# Mutating a minibinder against a SnoaL-like protein

The target, a SnoaL-like domain-containing protein from Embleya, had this sequence: MIPQGKGSLLVERFHPLAPRERQAIVDLLTRFDYCLDTKDFEGYARCFTSDGVLSLPSGEVRAPDVAEFVRRDLGRFDRTHHMTGNHVFETGDERVRLRANLLAVHRHGTDTRVHWDVGAVYHCVCEHTDHGWRFARVELEVVWENGRADPFS

The starting binder, 88 residues long, had this one: SELERIEKIIKRLGKYGYQFSEAIKENFEELKPVIKYFLENPKMEKVLESYGLKDIPIEELIERAKKGDVLVLSALLNMYYIVYEALQ

Here is the predicted structure of the unmutated complex.
Amino acid sequence: MIPQGKGSLLVERFHPLAPRERQAIVDLLTRFDYCLDTKDFEGYARCFTSDGVLSLPSGEVRAPDVAEFVRRDLGRFDRTHHMTGNHVFETGDERVRLRANLLAVHRHGTDTRVHWDVGAVYHCVCEHTDHGWRFARVELEVVWENGRADPFS
Amino acid sequence: SELERIEKIIKRLGKYGYQFSEAIKENFEELKPVIKYFLENPKMEKVLESYGLKDIPIEELIERAKKGDVLVLSALLNMYYIVYEALQ
Repeated sequence: MIPQGKGSLLVERFHPLAPRERQAIVDLLTRFDYCLDTKDFEGYARCFTSDGVLSLPSGEVRAPDVAEFVRRDLGRFDRTHHMTGNHVFETGDERVRLRANLLAVHRHGTDTRVHWDVGAVYHCVCEHTDHGWRFARVELEVVWENGRADPFS
Repeated sequence: SELERIEKIIKRLGKYGYQFSEAIKENFEELKPVIKYFLENPKMEKVLESYGLKDIPIEELIERAKKGDVLVLSALLNMYYIVYEALQ
């Protein structure tokens, strides 16, 4: 028997969120990464609430600056390829937390054998707004990286 | 030498270079020579250009790194990965 109590990780992680709401948030994360892979950086930024925050190892970027930042940071690659899975939801009073594994592949040029890969975890705080679900916070936790980081070789 | 200093820092951080940004915030004076080496390296000019930082004086970039400027730190992290890969 797993102990139950306030703040129990197992109870909070598996407390039910309606299937429709889970799918809507997964759809939000899908659009989030699709925007990066199609270089729709304004669409990417619209996935955040107006006061939302993108948190990276290098620091935080507030929502009004997100589009320009990712255009510079990720737009320099010829192609990117983001995959998420193992979505875990935790519900609270007003917010939903989502944890997802991420595999992000970055290809600088046209040689499909040359790319830089990042294995990471998204830690997201989600809010329901008048326009649907949005991210109040997305934190990227890097677990591993591999490949060719030099964009000019 | 500066290269030996850079190699010692890379051995300490290893493949977890993403911690380089945090190390700068916590150990700026130790890492300042490495930051300067990266920013003065002509091969890194295209990295600076891609971030829109090419025309900014190096001393200003160093001060922005000290203050935790996320754009400058992201560029420096990219340069860290490039140097790390070159030393393997």

Let's begin with the site. On the target, it included a loop and strand running from Pro57 to Val61, a helical stretch with Phe69, Arg72 and Asp73, the nearby Arg76, and a C-terminal segment from Val142 to Phe152. The binder met it mainly through helices 3 and 5. Every structure and outcome here was computed, so effects on binding are inferences and not measurements.

## 1. S50N

S50N, in the binder's helix 3, was predicted to be helpful, and it gave us a new working design. Serine had rested against the target's Arg76, whereas asparagine only grazed Arg72, Arg76 and Phe152. The binder's Leu71 also lost touch with Arg72. Asparagine offers a longer reach and an amide for hydrogen bonding, but these contacts did not explain the gain.

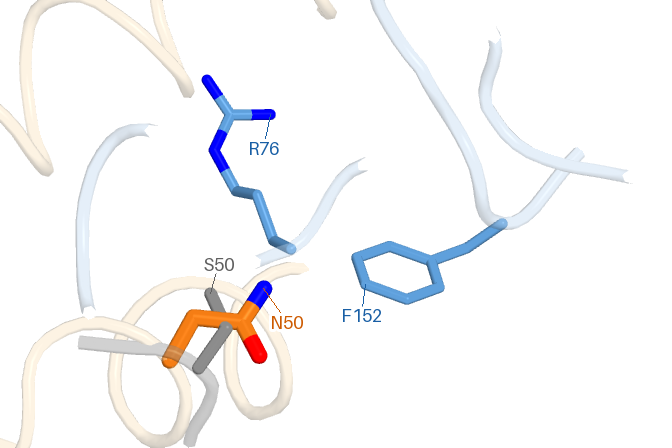
S50N near the target's Arg76 and Phe152, with the old side chain in gray, the new one in orange and target residues in blue. Throughout, dashed lines are the polar contacts of just the one model drawn; the text follows the consensus of the predictions, so the two can differ.

## 2. V70P/Y81N

The pair V70P/Y81N was far inferior by the score and was dropped. In helix 5, Val70 had lain against the target's Ser58, Gly59, Val61 and Phe69, and Tyr81 against its Trp116 and Glu145. The variant could not be placed reliably on the target. Proline can disrupt a helix, and asparagine gives up an aromatic surface, so either could have been responsible.

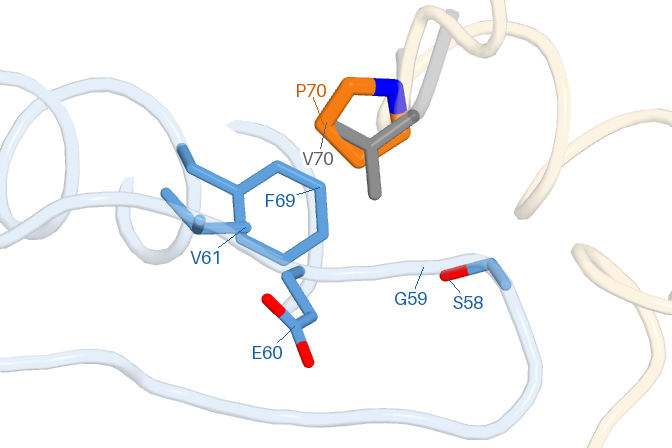
V70P with the target's Ser58, Gly59, Glu60, Val61 and Phe69.

## 3. S74T

S74T was superior by the score and joined the working design. Like serine, threonine at this helix 5 position hydrogen-bonded to the target's Ser58 and leaned on Phe69. It kept the hydroxyl and added a methyl group, which may have improved the fit beside that ring. Elsewhere, the binder's Tyr18 gained contact with the target's Trp116, and its Asn78 formed a hydrogen bond to Arg76.

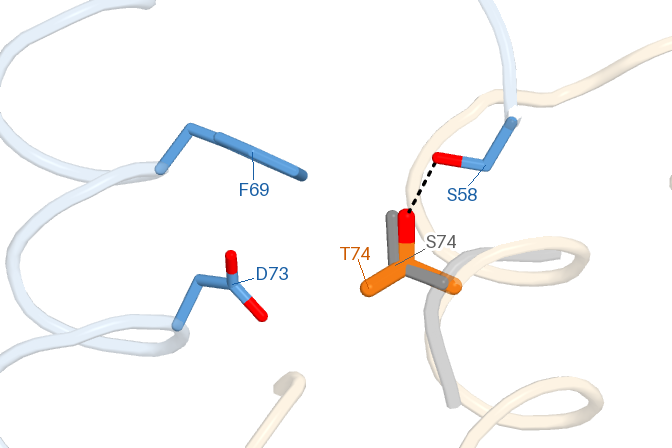
S74T beside the target's Ser58, Phe69 and Asp73.

## 4. N50D

N50D was predicted to be very harmful, so asparagine stayed. In the working design, Asn50 now touched the target's Phe152 and was hydrogen-bonded to Arg72, both through its own backbone and from its side chain to the arginine's backbone. Aspartate merely rested on Arg76. The binder's Tyr51 and Leu71 picked up contacts, but Val47 and Asn78 lost Phe152, and Tyr18 lost Trp116.

You might expect an acid to suit a patch of arginines. Aspartate, however, lacks the amide that can donate a hydrogen bond to a backbone carbonyl, and that probably mattered more.

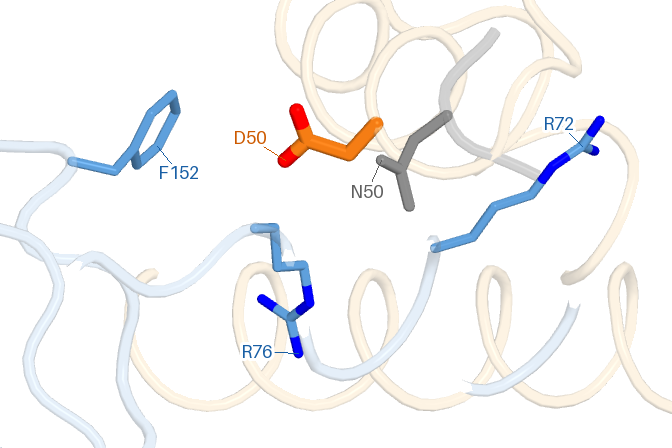
N50D among the target's Arg72, Arg76 and Phe152.

## 5. L73V

L73V was predicted to be harmless but brought no gain, and it was not kept. Leucine and valine both sat against the target's Ser58, suggesting that this helix 5 position could manage with a shorter hydrophobic side chain.

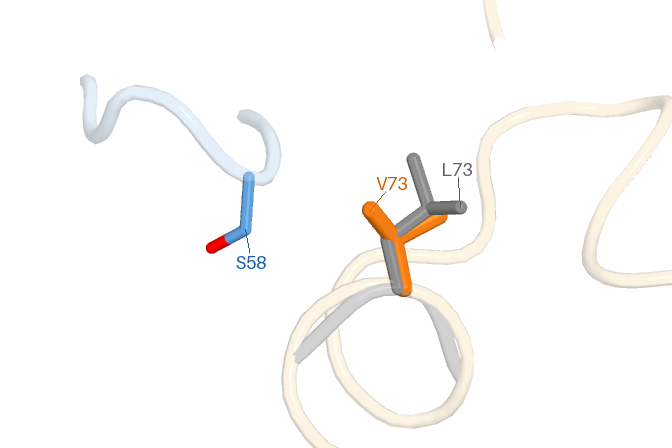
L73V next to the target's Ser58.

## 6. K15D

With K15D the score was essentially unchanged, and so was the working design. Lys15, in helix 1, had only brushed the target's Asn146 and Gly147, and aspartate made no lasting contact. The binder's Tyr16 and Tyr18 stopped packing against the target's Glu145, while new hydrogen bonds linked Tyr18's backbone to Glu145 and Ser21 to the backbone of the target's Pro57. The charge reversal was probably tolerated because it lay at the rim.

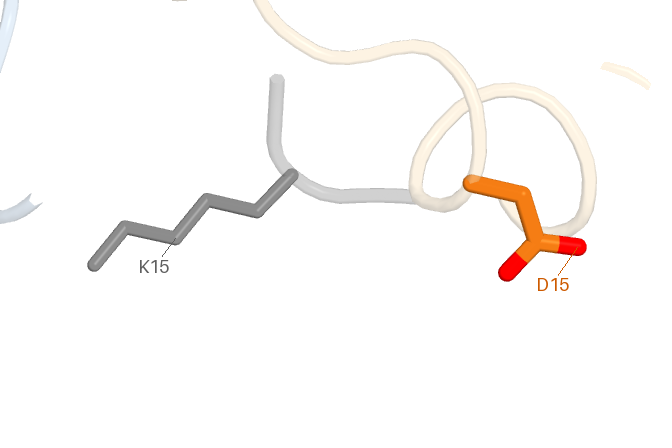
K15D, with the old binder laid onto the new pose and no target residue near enough to draw.

## 7. Y51T

Y51T proved far inferior by the score and was discarded. From helix 3, tyrosine had lain against the target's Arg72 and Asp73 and hydrogen-bonded to Asp73. With threonine, no dependable binding arrangement emerged. Both residues carry a hydroxyl, but threonine presumably could replace neither the reach nor the broad face of the ring.

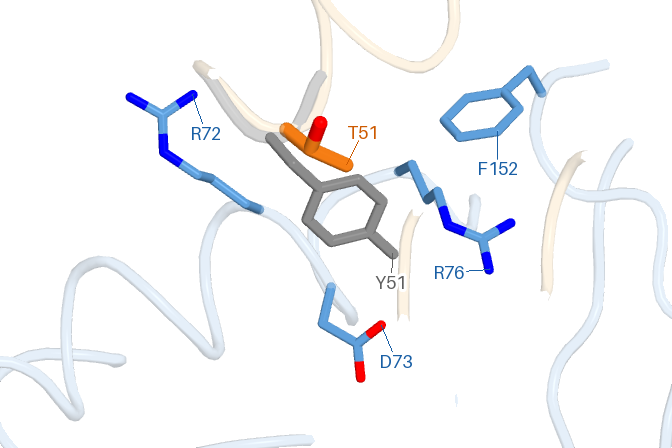
Y51T laid onto the earlier design's pose, with the target's Arg72, Asp73, Arg76 and Phe152.

## 8. G17A/Y81W

Together, G17A/Y81W were predicted to be helpful, and both entered the working design. In the binder's loop, Gly17 had skimmed the target's Glu145, while alanine skimmed Pro57. Tyr81 had touched the target's Trp116, Glu145 and Ala149, with a hydrogen bond to Glu145. Tryptophan instead lay against Glu145 and Arg148.

Nearby, the binder's Phe20 and Ser21 gained backbone-to-backbone hydrogen bonds with Pro57. Its Tyr18 gained a hydrogen bond to Glu145 but left Pro57 and Trp116, and Tyr16 left Glu145. Alanine may have steadied the loop, and tryptophan's larger ring may have suited the long side chains it met, but neither was tested alone.

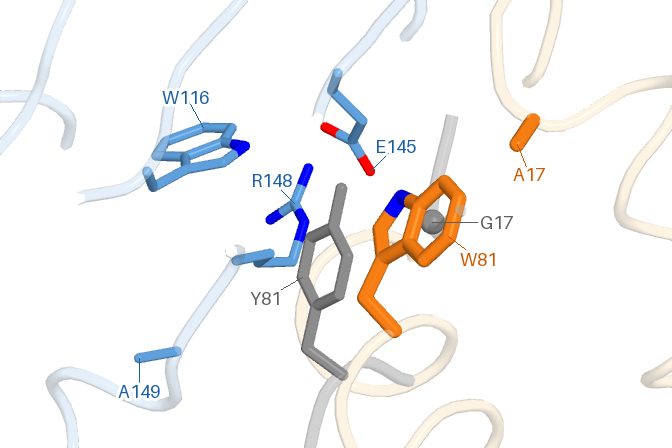
Y81W and G17A, with the target's Trp116, Glu145, Arg148 and Ala149.

## 9. N50E

N50E was predicted to be strongly harmful and was set aside. Where asparagine had bonded to the target's Arg72 and touched Phe152, glutamate left the complex without a trustworthy model. Like aspartate, it has no side-chain donor, and its extra length apparently did not compensate.

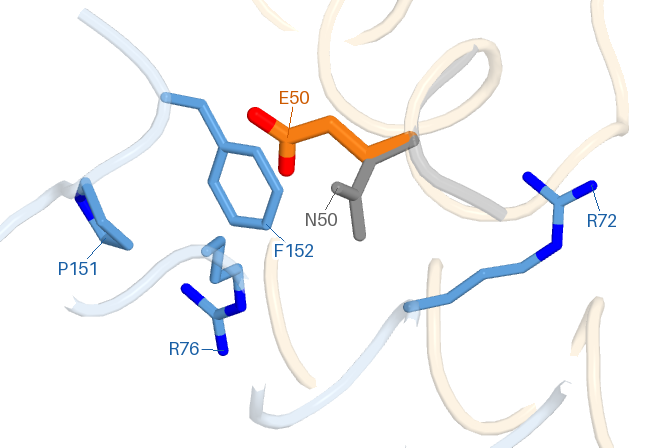
N50E laid onto the earlier design's pose, near the target's Arg72, Arg76, Pro151 and Phe152.

## 10. S21G/E85N

By the score, S21G/E85N was inferior, and neither mutation was retained. In helix 2, glycine preserved serine's backbone bond to the target's Pro57 but lost its contact with Ser58, which the binder's Val70 now touched. In helix 5, Glu85 had hardly reached the target's Arg148, whereas asparagine hydrogen-bonded to its backbone. Glycine's flexibility or the removed negative charge could have outweighed that new bond.

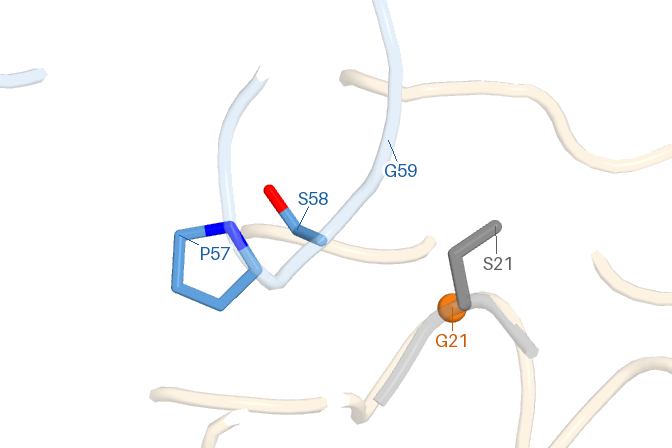
S21G beside the target's Pro57, Ser58 and Gly59.

## 11. F20D

F20D was far inferior by the score, so phenylalanine remained. This helix 2 residue had bonded to the target's Pro57 only through its backbone, yet the aspartate variant found no convincing position on the target. The contacts alone did not explain this. Perhaps the ring supported the binder's own structure and held that backbone in place.

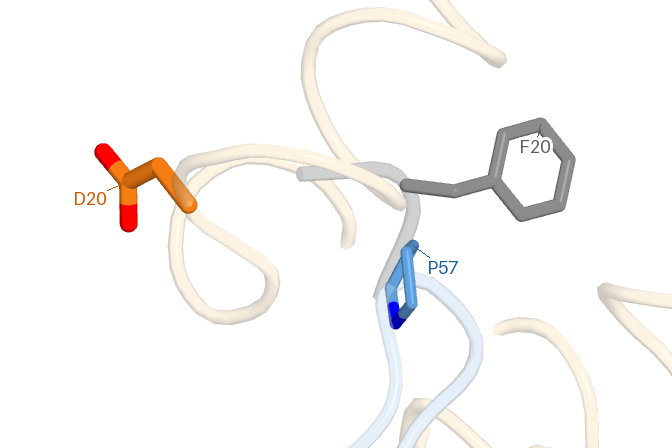
F20D laid onto the earlier design's pose, next to the target's Pro57.

## 12. S21N

S21N was predicted to be highly harmful and went no further. Serine had bonded to the backbone of the target's Pro57 and nestled against Ser58, but asparagine held no stable contact, and the binder shifted. Its Phe20 lost the bond to Pro57, and its Tyr18 let go of Glu145. The larger side chain may not have fitted so close to the target's loop.

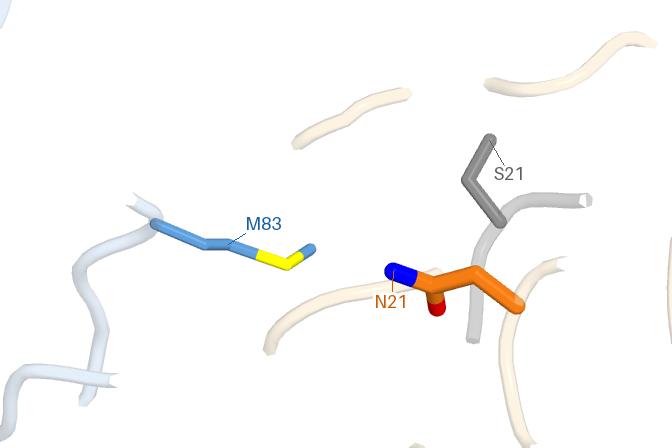
S21N near the target's Met83, with the old binder laid onto the new pose.

## 13. N50S

The reversion N50S came out far inferior by the score and was not adopted. Asparagine's contacts with the target's Arg72 and Phe152 gave way to a complex that could not be modelled with confidence. Serine can donate a hydrogen bond, but was probably too short to make this one. It had allowed a modelled interface in the starting design, so its effect seemed to depend on the other mutations.

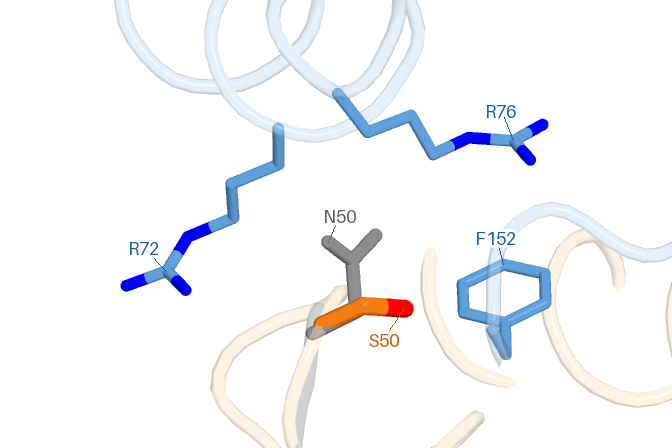
N50S laid onto the earlier design's pose, with the target's Arg72, Arg76 and Phe152.

## 14. S21E

S21E was also predicted to be severely harmful, leaving the working design as it was. Serine had sat against the target's Pro57 and Ser58, while the glutamate variant had no reliable placement. As with asparagine, crowding was a plausible cause, here with a charge to accommodate as well.

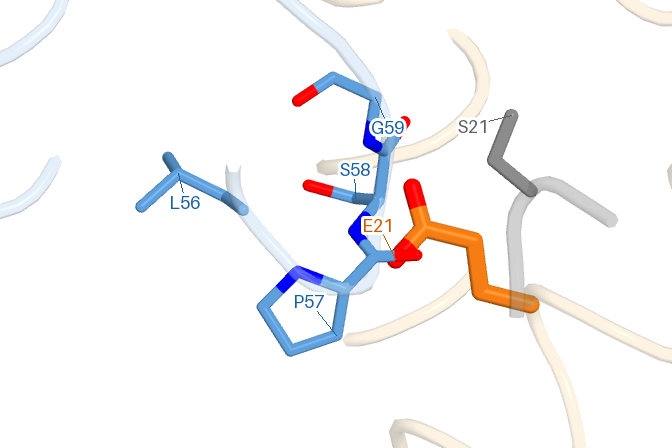
S21E laid onto the earlier design's pose, beside the target's Leu56, Pro57, Ser58 and Gly59.

## 15. F20I/G52H

F20I/G52H scored as far inferior and was rejected. Phe20 had made its backbone bond to the target's Pro57, and Gly52, in the loop after helix 3, had lightly touched the target's Arg72. The variant yielded no credible complex. Isoleucine may have been a poor substitute for the ring, or histidine may have strained the turn; the pairing left this unresolved.

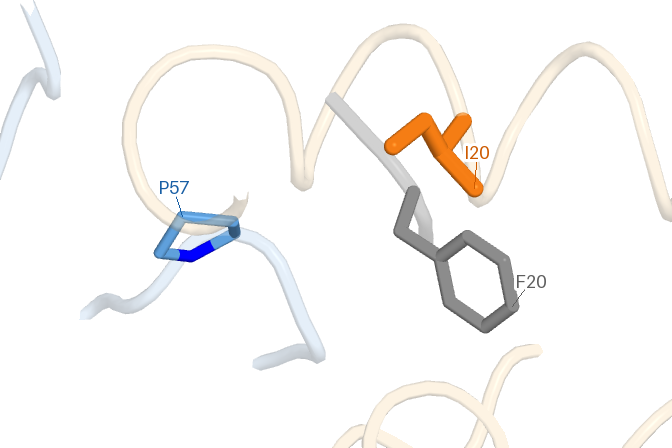
F20I laid onto the earlier design's pose, near the target's Pro57.

## What the predictions favored

The best design was variant 8, carrying G17A/S50N/S74T/Y81W. It was far superior to the start by the score, with a confidently predicted interface.

Its sequence was: SELERIEKIIKRLGKYAYQFSEAIKENFEELKPVIKYFLENPKMEKVLENYGLKDIPIEELIERAKKGDVLVLTALLNMYWIVYEALQ

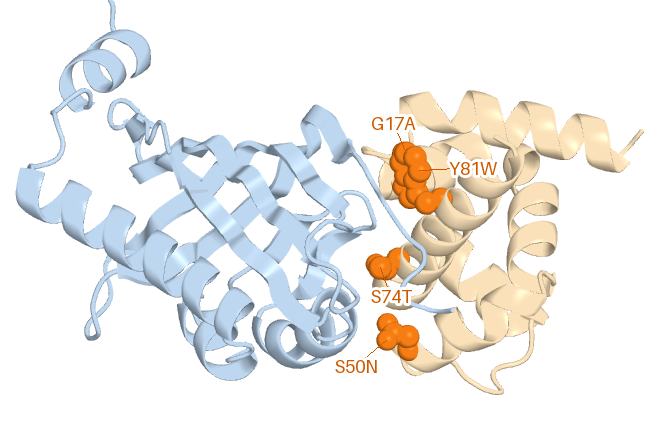
The final complex, with the target in pale blue, the binder in pale orange and side chains that differ from the start as orange spheres.

So what did this target ask of a binder? Around its Arg72, Asp73 and Phe152, the predictions favored an amide at binder position 50 and tyrosine's long, hydroxyl-bearing ring at 51. Against its Ser58 and Phe69, they favored threonine at 74, flanked by hydrophobic residues at 70, 71 and 73, with valine tolerated at 73. At its Pro57, they favored backbone pairing from Phe20 and a small serine at 21. Near its Glu145, the best design used the aromatic Tyr18 and Trp81, though tryptophan's benefit was seen only together with Ala17.

The predictions argued against acids or serine at binder position 50, threonine at 51, aspartate at 20, and the larger asparagine or glutamate at 21. Even beside the target's arginines, they seemed to favor a well-placed hydrogen bond over an opposite charge.